# Mutating a minibinder against a Mucilaginibacter protein

The target was a nucleotidyltransferase domain-containing protein from *Mucilaginibacter*.

Target sequence: MLTFNNRGLLIPENIIPSTLEEFEIEFAINEDKRSQLFEQYKLYCHSLKAVCDNKPITQWIDGSYVTKSKNPSDIDLVFFLDHETVKTKEKELKQFIYPQSMALYGIDAYIIVIYPHNNKYAYHTDADKAYWIDHFGNTKPNRSRKKIPKGFLEIII

Starting binder: QLDVVLDPDMTELEQIIRIAYARRRAYEDALEAGDPAAAAAAAADLYDPNNPYNPNNPDDDYDYDQ

Computed backbone of the complex, before any changes:
């Protein structure tokens, strides 16, 4: 069960393990616009899994969609892919990241590429994870230029 | 304006991914510095006019301190 504070933000202020079922029940049911976005998200996940040979894919999900906001316009996420998959599937993967993912599915998506520990690019994996933990773990600056800490979802599809 | 050094050992998609992160960082750095010309230039790359993440989209400007 997902918990929200008085501002409508997820708590605790951490990465919150969840499921596709819980995500749908908490955010997609009872509102036409949210349901339409969620149907596109399911198509996105199905197609992405097919391209990646149905291997498990970890996603971090954020944005107004995972708040009590009345009118989210999209779903914000990042997903993890092994570096060999990114190399071998590159033509098929472009549709699943911004800007194509937004045009096709209403999803603002980025990839965190997982490089092995001994790879010269391993520092990108660490830096990108840190970037999104900070970005997704806070609201955008308000009128007083303050960011409010919050939780965001982790879903394995 | 965005001058990203592309690594020839990366594939095309890996390079596209690195450029996307650089664009986000450039936009955020410009906002932090209070440089409206640099922020507008970075936003043109990051926030396409047809993108709902345009700063004028009300959903992305929700004030959570109320």
């Amino acid at each position: 069960m997902l918990t929200f504070n008085n501002r409508g933000l997820l708590i605790p202020e951490n990465i919150i393990p969840s499921t596709l079922e819980e995500f749908e029940i908490e955010f997609a049911i009872n509102e036409d616009k949210r349901s339409q976005l969620f149907e596109q998200y399911k198509l996105y996940c199905h197609s992405l899994k097919a391209v990646c040979d149905n291997k498990p894919i970890t996603q971090w999900i954020d944005g107004s969609y995972v708040t009590k906001s009345k009118n989210p316009s999209d779903i914000d996420l990042v997903f993890f892919l092994d570096h060999e998959t990114v190399k071998t599937k590159e033509k098929e993967l472009k549709q699943f990241i911004y800007p194509q993912s937004m045009a096709l599915y209403g999803i603002d998506a980025y990839i965190i590429v997982i490089y092995p520990h001994n790879n010269k690019y391993a520092y990108h994996t660490d830096a990108d994870k840190a970037y999104w933990i900070d970005h997704f773990g806070n609201t955008k600056p308000n009128r007083s230029r303050k960011k409010i800490p919050k939780g965001f979802l982790e879903i394995i599809i | 304006q965005l001058d990203v050094v592309l690594d020839p050992d990366m594939t095309e998609l890996e390079q596209i991914i690195r450029i996307a992160y650089a664009r986000r960082r450039a936009y955020e750095d410009a906002l932090e510095a209070g440089d409206p010309a640099a922020a507008a230039a970075a936003a043109a790359d990051l926030y396409d006019p047809n993108n709902p993440y345009n700063p004028n989209n009300p959903d992305d400007d929700y004030d959570y301190d109320q």

All structures and outcomes described here were computed, and none was tested in the laboratory.

## 1. D59P and D65I

Both mutations lay in a binder loop, where D59 grazed target S73 and D65 hydrogen-bonded to target N142. The modelled interaction was essentially unchanged, and the starting design was kept. P59 only brushed target S69, and I65 target N6 and R7, so the bond to N142 probably contributed little.

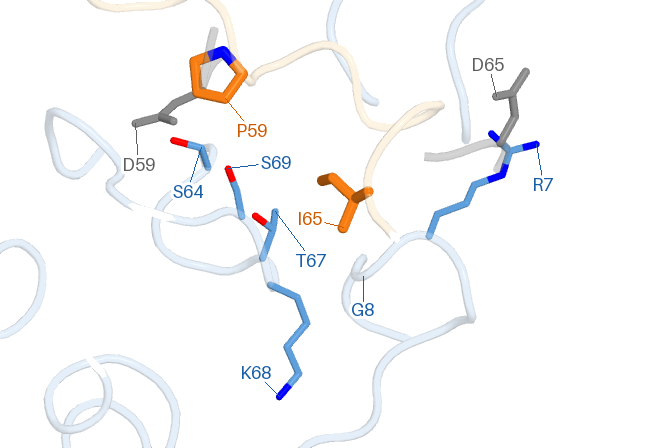
D59P and D65I near target R7, T67 and S69, with the old binder laid onto the new pose; old side chains are gray, new ones orange and target residues blue. Throughout, dashed lines are the polar contacts of just the one model drawn; a bond that most other predictions lack is treated as absent in the text.

## 2. M10W and L13R

Binder M10 rested against target Y121, while L13, in the first helix, lay against target V86, E90 and L93. The pair was strongly disfavored by the calculation and dropped. The variant could not be placed reliably on the target. Arginine may have suited leucine's largely nonpolar site poorly, or tryptophan may have been too bulky.

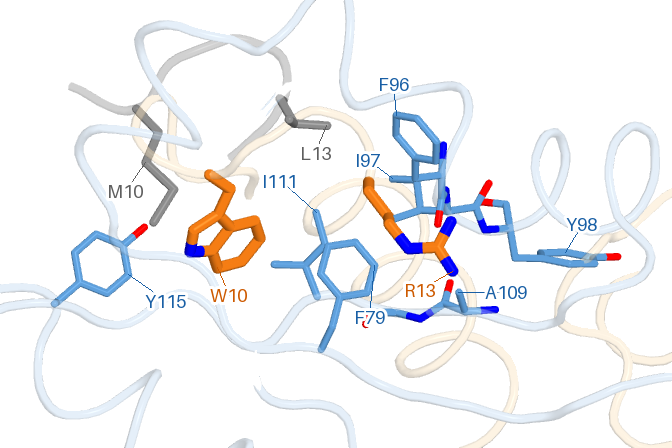
M10W and L13R laid onto the earlier design's pose, with target F96, I97, I111 and Y115.

## 3. Y21M and N56K

Y21, in the binder's first helix, lay against target D128, Y131 and W132 and hydrogen-bonded to W132 and the I111 backbone. Loop residue N56 had no lasting contact. The mutations were predicted to improve binding, and this became the best design so far.

M21 kept tyrosine's packing partners without its hydrogen bonds. K56 formed a salt bridge with target D74, lay along Y98, M102 and D108, and made a backbone hydrogen bond to Y110. Binder R25 also gained a salt bridge to target D128. Lysine's nonpolar stem and charged tip plausibly suited this mixed aromatic and acidic surface, although neither mutation was tried alone.

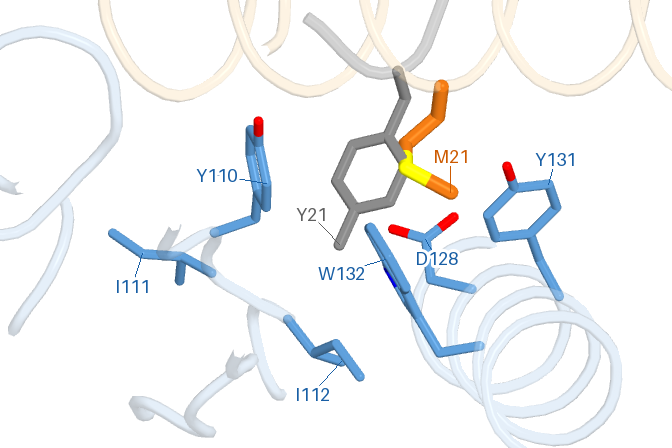
Y21M with target I111, D128, Y131 and W132.

## 4. E12I and L31R

In the first helix, binder E12 formed a salt bridge with target K94 and sat near the similarly charged E90; L31 was not engaged. The modelled interaction got weaker, and both mutations were discarded. I12 kept a backbone hydrogen bond to target E90 but lost the bridge, while R31 brought a positive charge near target K147. Either electrostatic change could have been responsible.

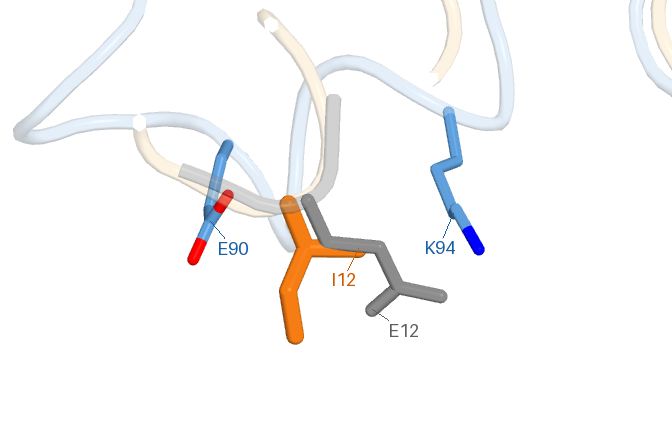
E12I with target E90 and K94.

## 5. E28Q and N54A

Binder E28, late in the first helix, now paired with target K147 but also lay near the acidic D134. Loop residue N54 grazed target Y98. The variant was superior by the score and became the best design so far.

Q28 lay against target Y131 and hydrogen-bonded to D134, while A54 remained marginal. An amide can donate a hydrogen bond to a carboxylate that would repel glutamate, which may have outweighed the lost salt bridge. A contribution from N54A could not be excluded.

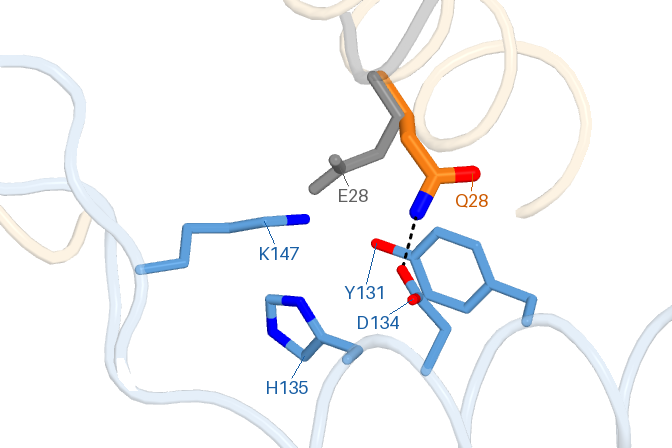
E28Q with target Y131, D134 and K147.

## 6. V5D and D65I

These binder loop residues, near opposite ends of the chain, had no persistent target partners in the best design so far. The calculation was indifferent to the mutations, and they were not kept. Neither new side chain engaged the target, and a new salt bridge from binder D7 to target K120 brought no evident benefit.

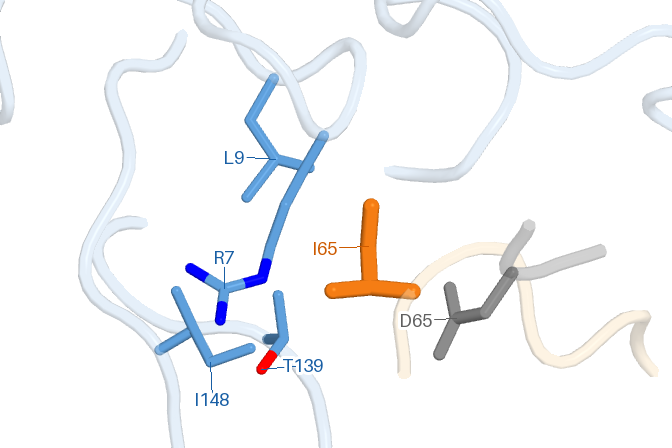
D65I with target R7, L9, T139 and I148.

## 7. V5D and R18L

Binder V5 was free of the target, whereas R18, in the first helix, hydrogen-bonded to target H124 and formed a salt bridge with D128. The pair was predicted to impair binding severely and was rejected.

The binder moved on the target. L18 touched target Y121 and H124 without polar bonds, D5 took over binder D9's pairing with target K120, and binder E14 lost its bond to target Y115. Since V5D had been tolerated in step 6, losing the arginine was the likelier cause.

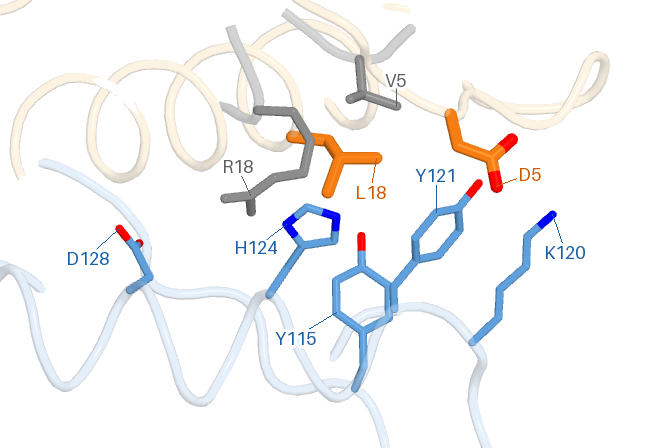
V5D and R18L with target K120, Y121, H124 and D128.

## 8. V5D and A40R

Neither binder V5 nor A40, in the second helix, made steady contact with the target. The combination was computed to be highly unfavorable and was set aside. The new residues stayed clear of the target too, although binder Y53 and P55 lost their hold on target I97 and Y110. The contacts did not explain so large an effect.

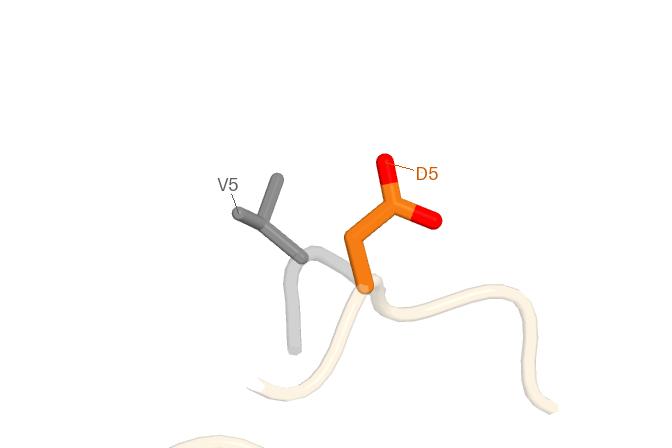
V5D, with no target residue close enough to be drawn.

## 9. M21Q and R24H

These neighbors on the binder's first helix both lay against target Y131 and W132; M21 also touched D128, and R24 hydrogen-bonded to Y131. The variant was far inferior by the score and was not adopted.

Q21 added a hydrogen bond to target W132, and H24 extended its packing to Y110 and H135. However, the salt bridges from binder E14 to target K87 and from binder R25 to target D128 disappeared. The new side chains may have seated the helix less well despite their added local contacts.

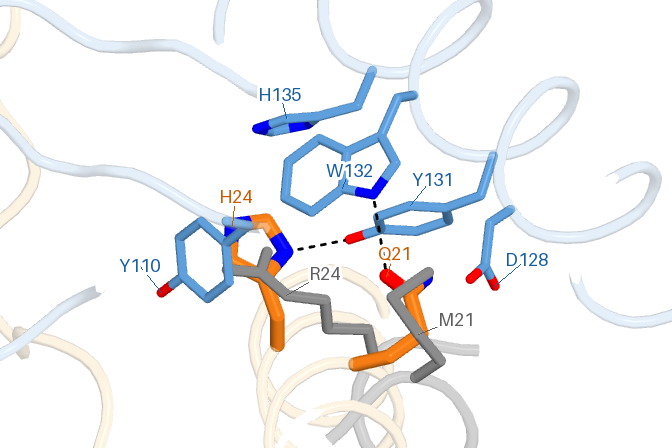
M21Q and R24H with target Y110, D128, Y131, W132 and H135.

## 10. V5D and D45I

Binder V5 and the second-helix residue D45 both stood apart from the target. Predicted binding stayed about level, so the best design so far was retained. The replacements found no partners either. Binder Y53 lost contact with target I97, apparently at little cost.

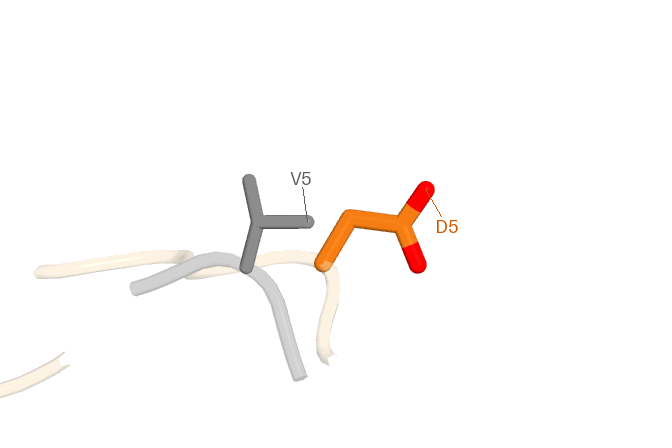
V5D, with no target residue within drawing range.

## 11. V5D and T11G

Alongside the unengaged V5, this step changed binder T11, which preceded the first helix, touched target K87 and hydrogen-bonded to target E90. The pair was computed to be neutral and was not carried forward. G11 merely skimmed those residues, while D5 hydrogen-bonded to target Y123. Threonine's side chain seemed dispensable, unless new contacts had compensated.

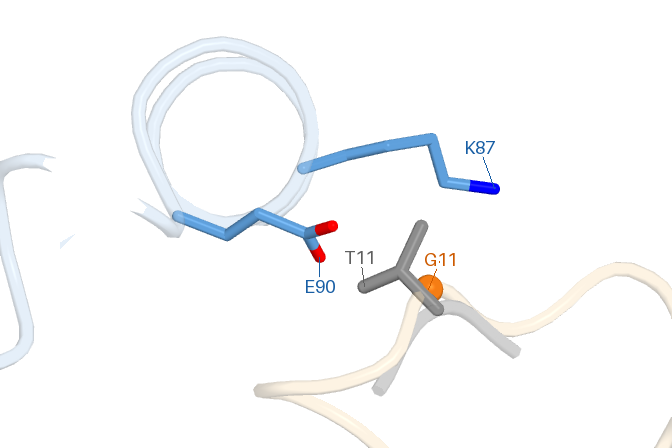
T11G with target K87 and E90.

## 12. I19T and D45I

I19 in the binder's first helix and D45 in its second had no regular target contacts. The modelled interaction held about steady, and neither mutation was kept. T19 and I45 also remained outside the interface, which probably explained why swapping polar and nonpolar character mattered so little.

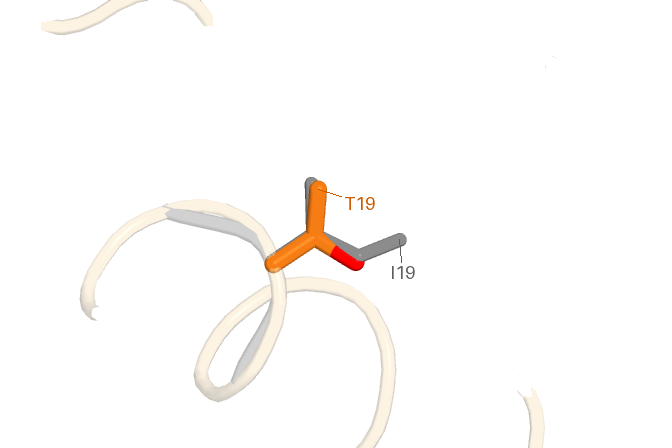
I19T, with no target residue near enough to be shown.

## 13. D9G and T11I

In the loop before the first helix, binder D9 formed a salt bridge with target K120, and T11 contacted target K87 and E90. The calculation heavily disfavored the variant, which was dropped.

G9 gave up the bridge, and I11 settled against target H83, V86 and K87 without bonding to E90. Binder E14 and R25 also lost their salt bridges. Glycine had been tolerated at position 11, so the missing hydrogen bond was an unlikely explanation by itself; isoleucine's bulk or the loss of D9 was more plausible.

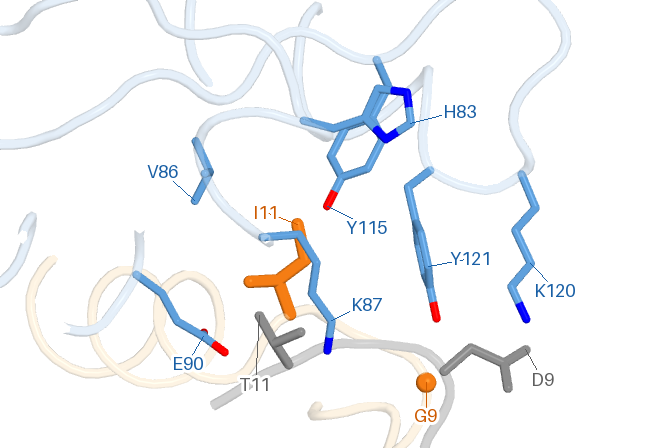
D9G and T11I with target H83, V86, K87, E90 and K120.

## 14. A54N and K56D

Binder A54 grazed target Y98, while K56 paired with target D74 and lay along Y98, M102 and D108. The modelled interaction got much weaker, and the mutations were rejected.

The binder shifted, and neither new residue held on to the target. Asparagine had already occupied position 54 in the design favored in step 3, which cast suspicion on K56D. A short, negative side chain would be a poor partner for target D74 and D108.

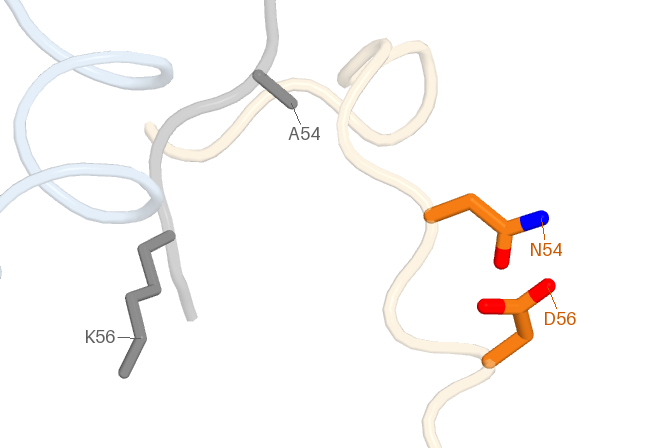
A54N and K56D, with the old binder laid onto the new pose and no target residue close enough to be drawn.

## 15. E14V and K56F

Binder E14, in the first helix, formed a salt bridge with target K87 and a hydrogen bond with Y115; K56 reached from its loop to target D74. Together the mutations were predicted to impair binding greatly, and neither was retained.

V14 only brushed target V86 and Y115, and F56 made glancing contacts with target Y98, Y110, Y131 and H135. Nonpolar groups apparently could not replace these charge pairs, though the two losses could not be separated.

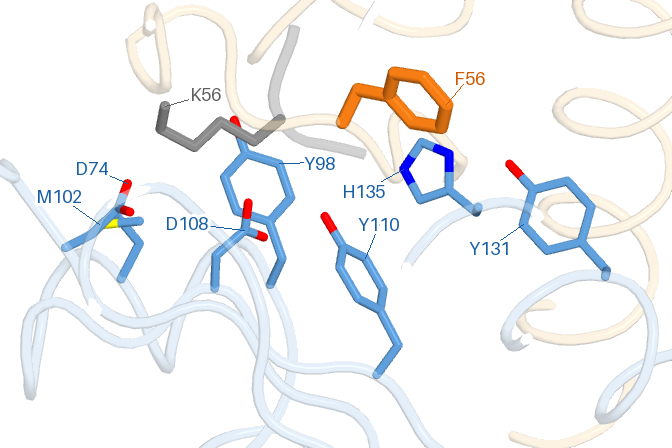
K56F with target D74, Y98, M102, D108 and Y110.

## 16. Y53R and K56Q

In the same binder loop, Y53 rested on target I97, and K56 occupied its site by target D74. This variant was computed to be very unfavorable and was discarded.

The binder changed position. R53 lay against target M102 and A103 and hydrogen-bonded to the A103 backbone, while Q56 had no stable partner. As with aspartate and phenylalanine, the absence of a positive tip at position 56 was a plausible cause, but Y53R may have contributed.

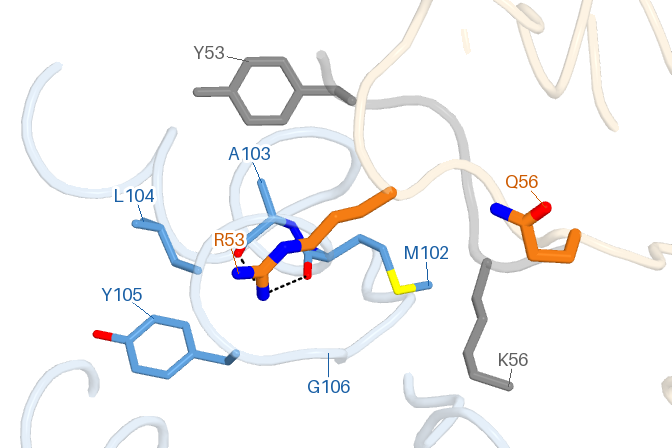
Y53R and K56Q near target M102 and A103, with the old binder laid onto the new pose.

## 17. E12D and D61E

Binder E12 formed its salt bridge with target K94, while loop residue D61 was unengaged. The variant was comparable by the score, leaving the best design so far in place. D12 preserved both the bridge and the backbone bond to target E90, suggesting that charge mattered more than length. E61 approached the acidic target residues D74 and D76 without an evident penalty.

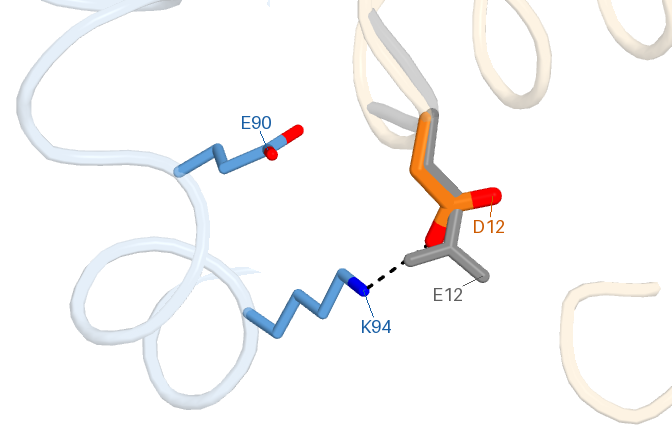
E12D with target E90 and K94.

## 18. L31M and Y53K

Binder L31, in the first helix, now just reached target R145, and Y53 lay against target I97. The pair was sharply disfavored by the calculation and abandoned.

Neither replacement engaged the target, and binder P55 and K56 lost their contacts with target Y110. Because the I97 contact had vanished harmlessly in step 10, tyrosine may have mattered more for shaping the loop. L31M was not ruled out.

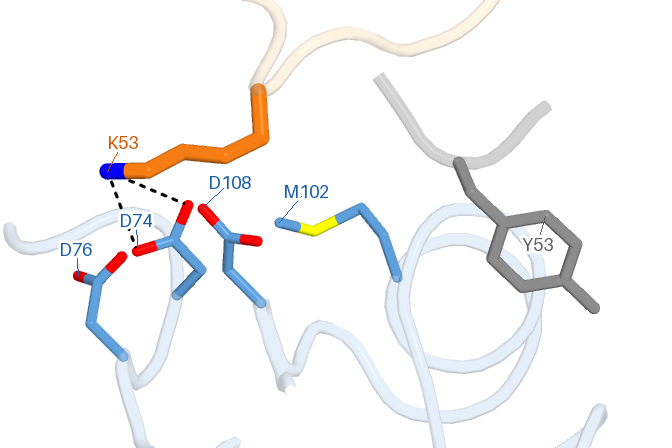
Y53K near target D74, D76, M102 and D108, with the old binder laid onto the new pose.

## 19. T11N and E12N

At the start of the first helix, binder T11 contacted target K87 and E90, and E12 paired with target K94. The modelled interaction became far weaker, and the mutations were not kept.

N11 hydrogen-bonded to target E90 and the V86 backbone, but N12 lacked the salt bridge, and binder L13 lost its backbone bond to target E90. Both uncharged replacements at position 12 thus appeared in disfavored variants, whereas aspartate was tolerated. That suggested a need for the charge, although T11N may also have disturbed the start of the helix.

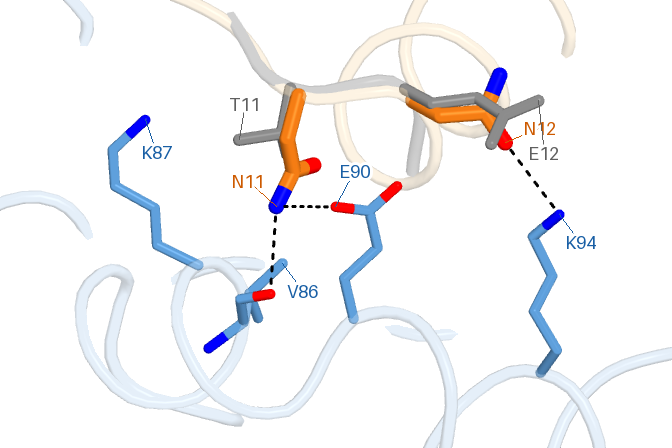
T11N and E12N with target V86, K87, E90 and K94.

## The final design and what the target favored

The best design overall came from step 5 and carried Y21M, E28Q, N54A and N56K. It was far superior to the starting binder by the score, and its interface was predicted with confidence.

Final binder: QLDVVLDPDMTELEQIIRIAMARRRAYQDALEAGDPAAAAAAAADLYDPNNPYAPKNPDDDYDYDQ

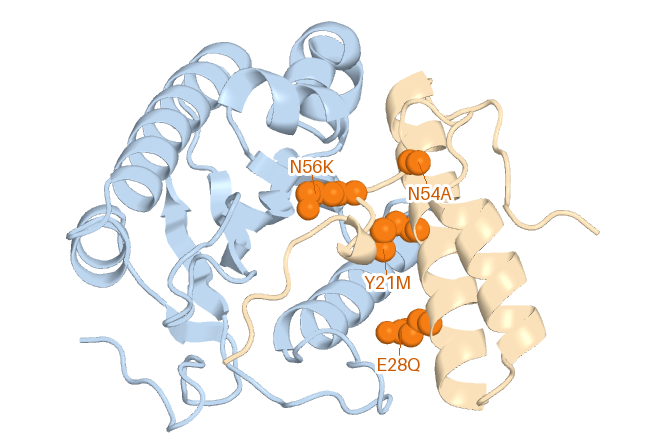
The whole final complex, with the target pale blue, the binder pale orange and side chains that differ from the start as orange spheres.

The predictions favored an interface carried by the binder's first helix and the loop around position 56. Because mutations came in pairs, preferences at single positions remained inferences.

Along the helix and just before it, the favored pattern matched the target's charges: acidic residues at binder positions 9, 12 and 14 faced target K120, K94 and K87, and arginines at 18 and 25 faced target D128. Binder L13 and I17 supplied nonpolar packing against target V86, L93 and I111. Binder M21 and R24 laid long, flexible side chains against target Y131 and W132, and Q28 offered a neutral hydrogen-bond donor to target D134. In the loop, the calculation favored lysine at 56, reaching past target Y98 and M102 to D74, with tyrosine retained at 53.

The predictions argued against removing those charges, placing a charge at position 13, or replacing K56 with an acidic, aromatic or amide side chain. Changes at binder positions 19, 45, 59, 61 and 65 made little difference, but distance from the target did not guarantee tolerance, as the variant carrying A40R showed.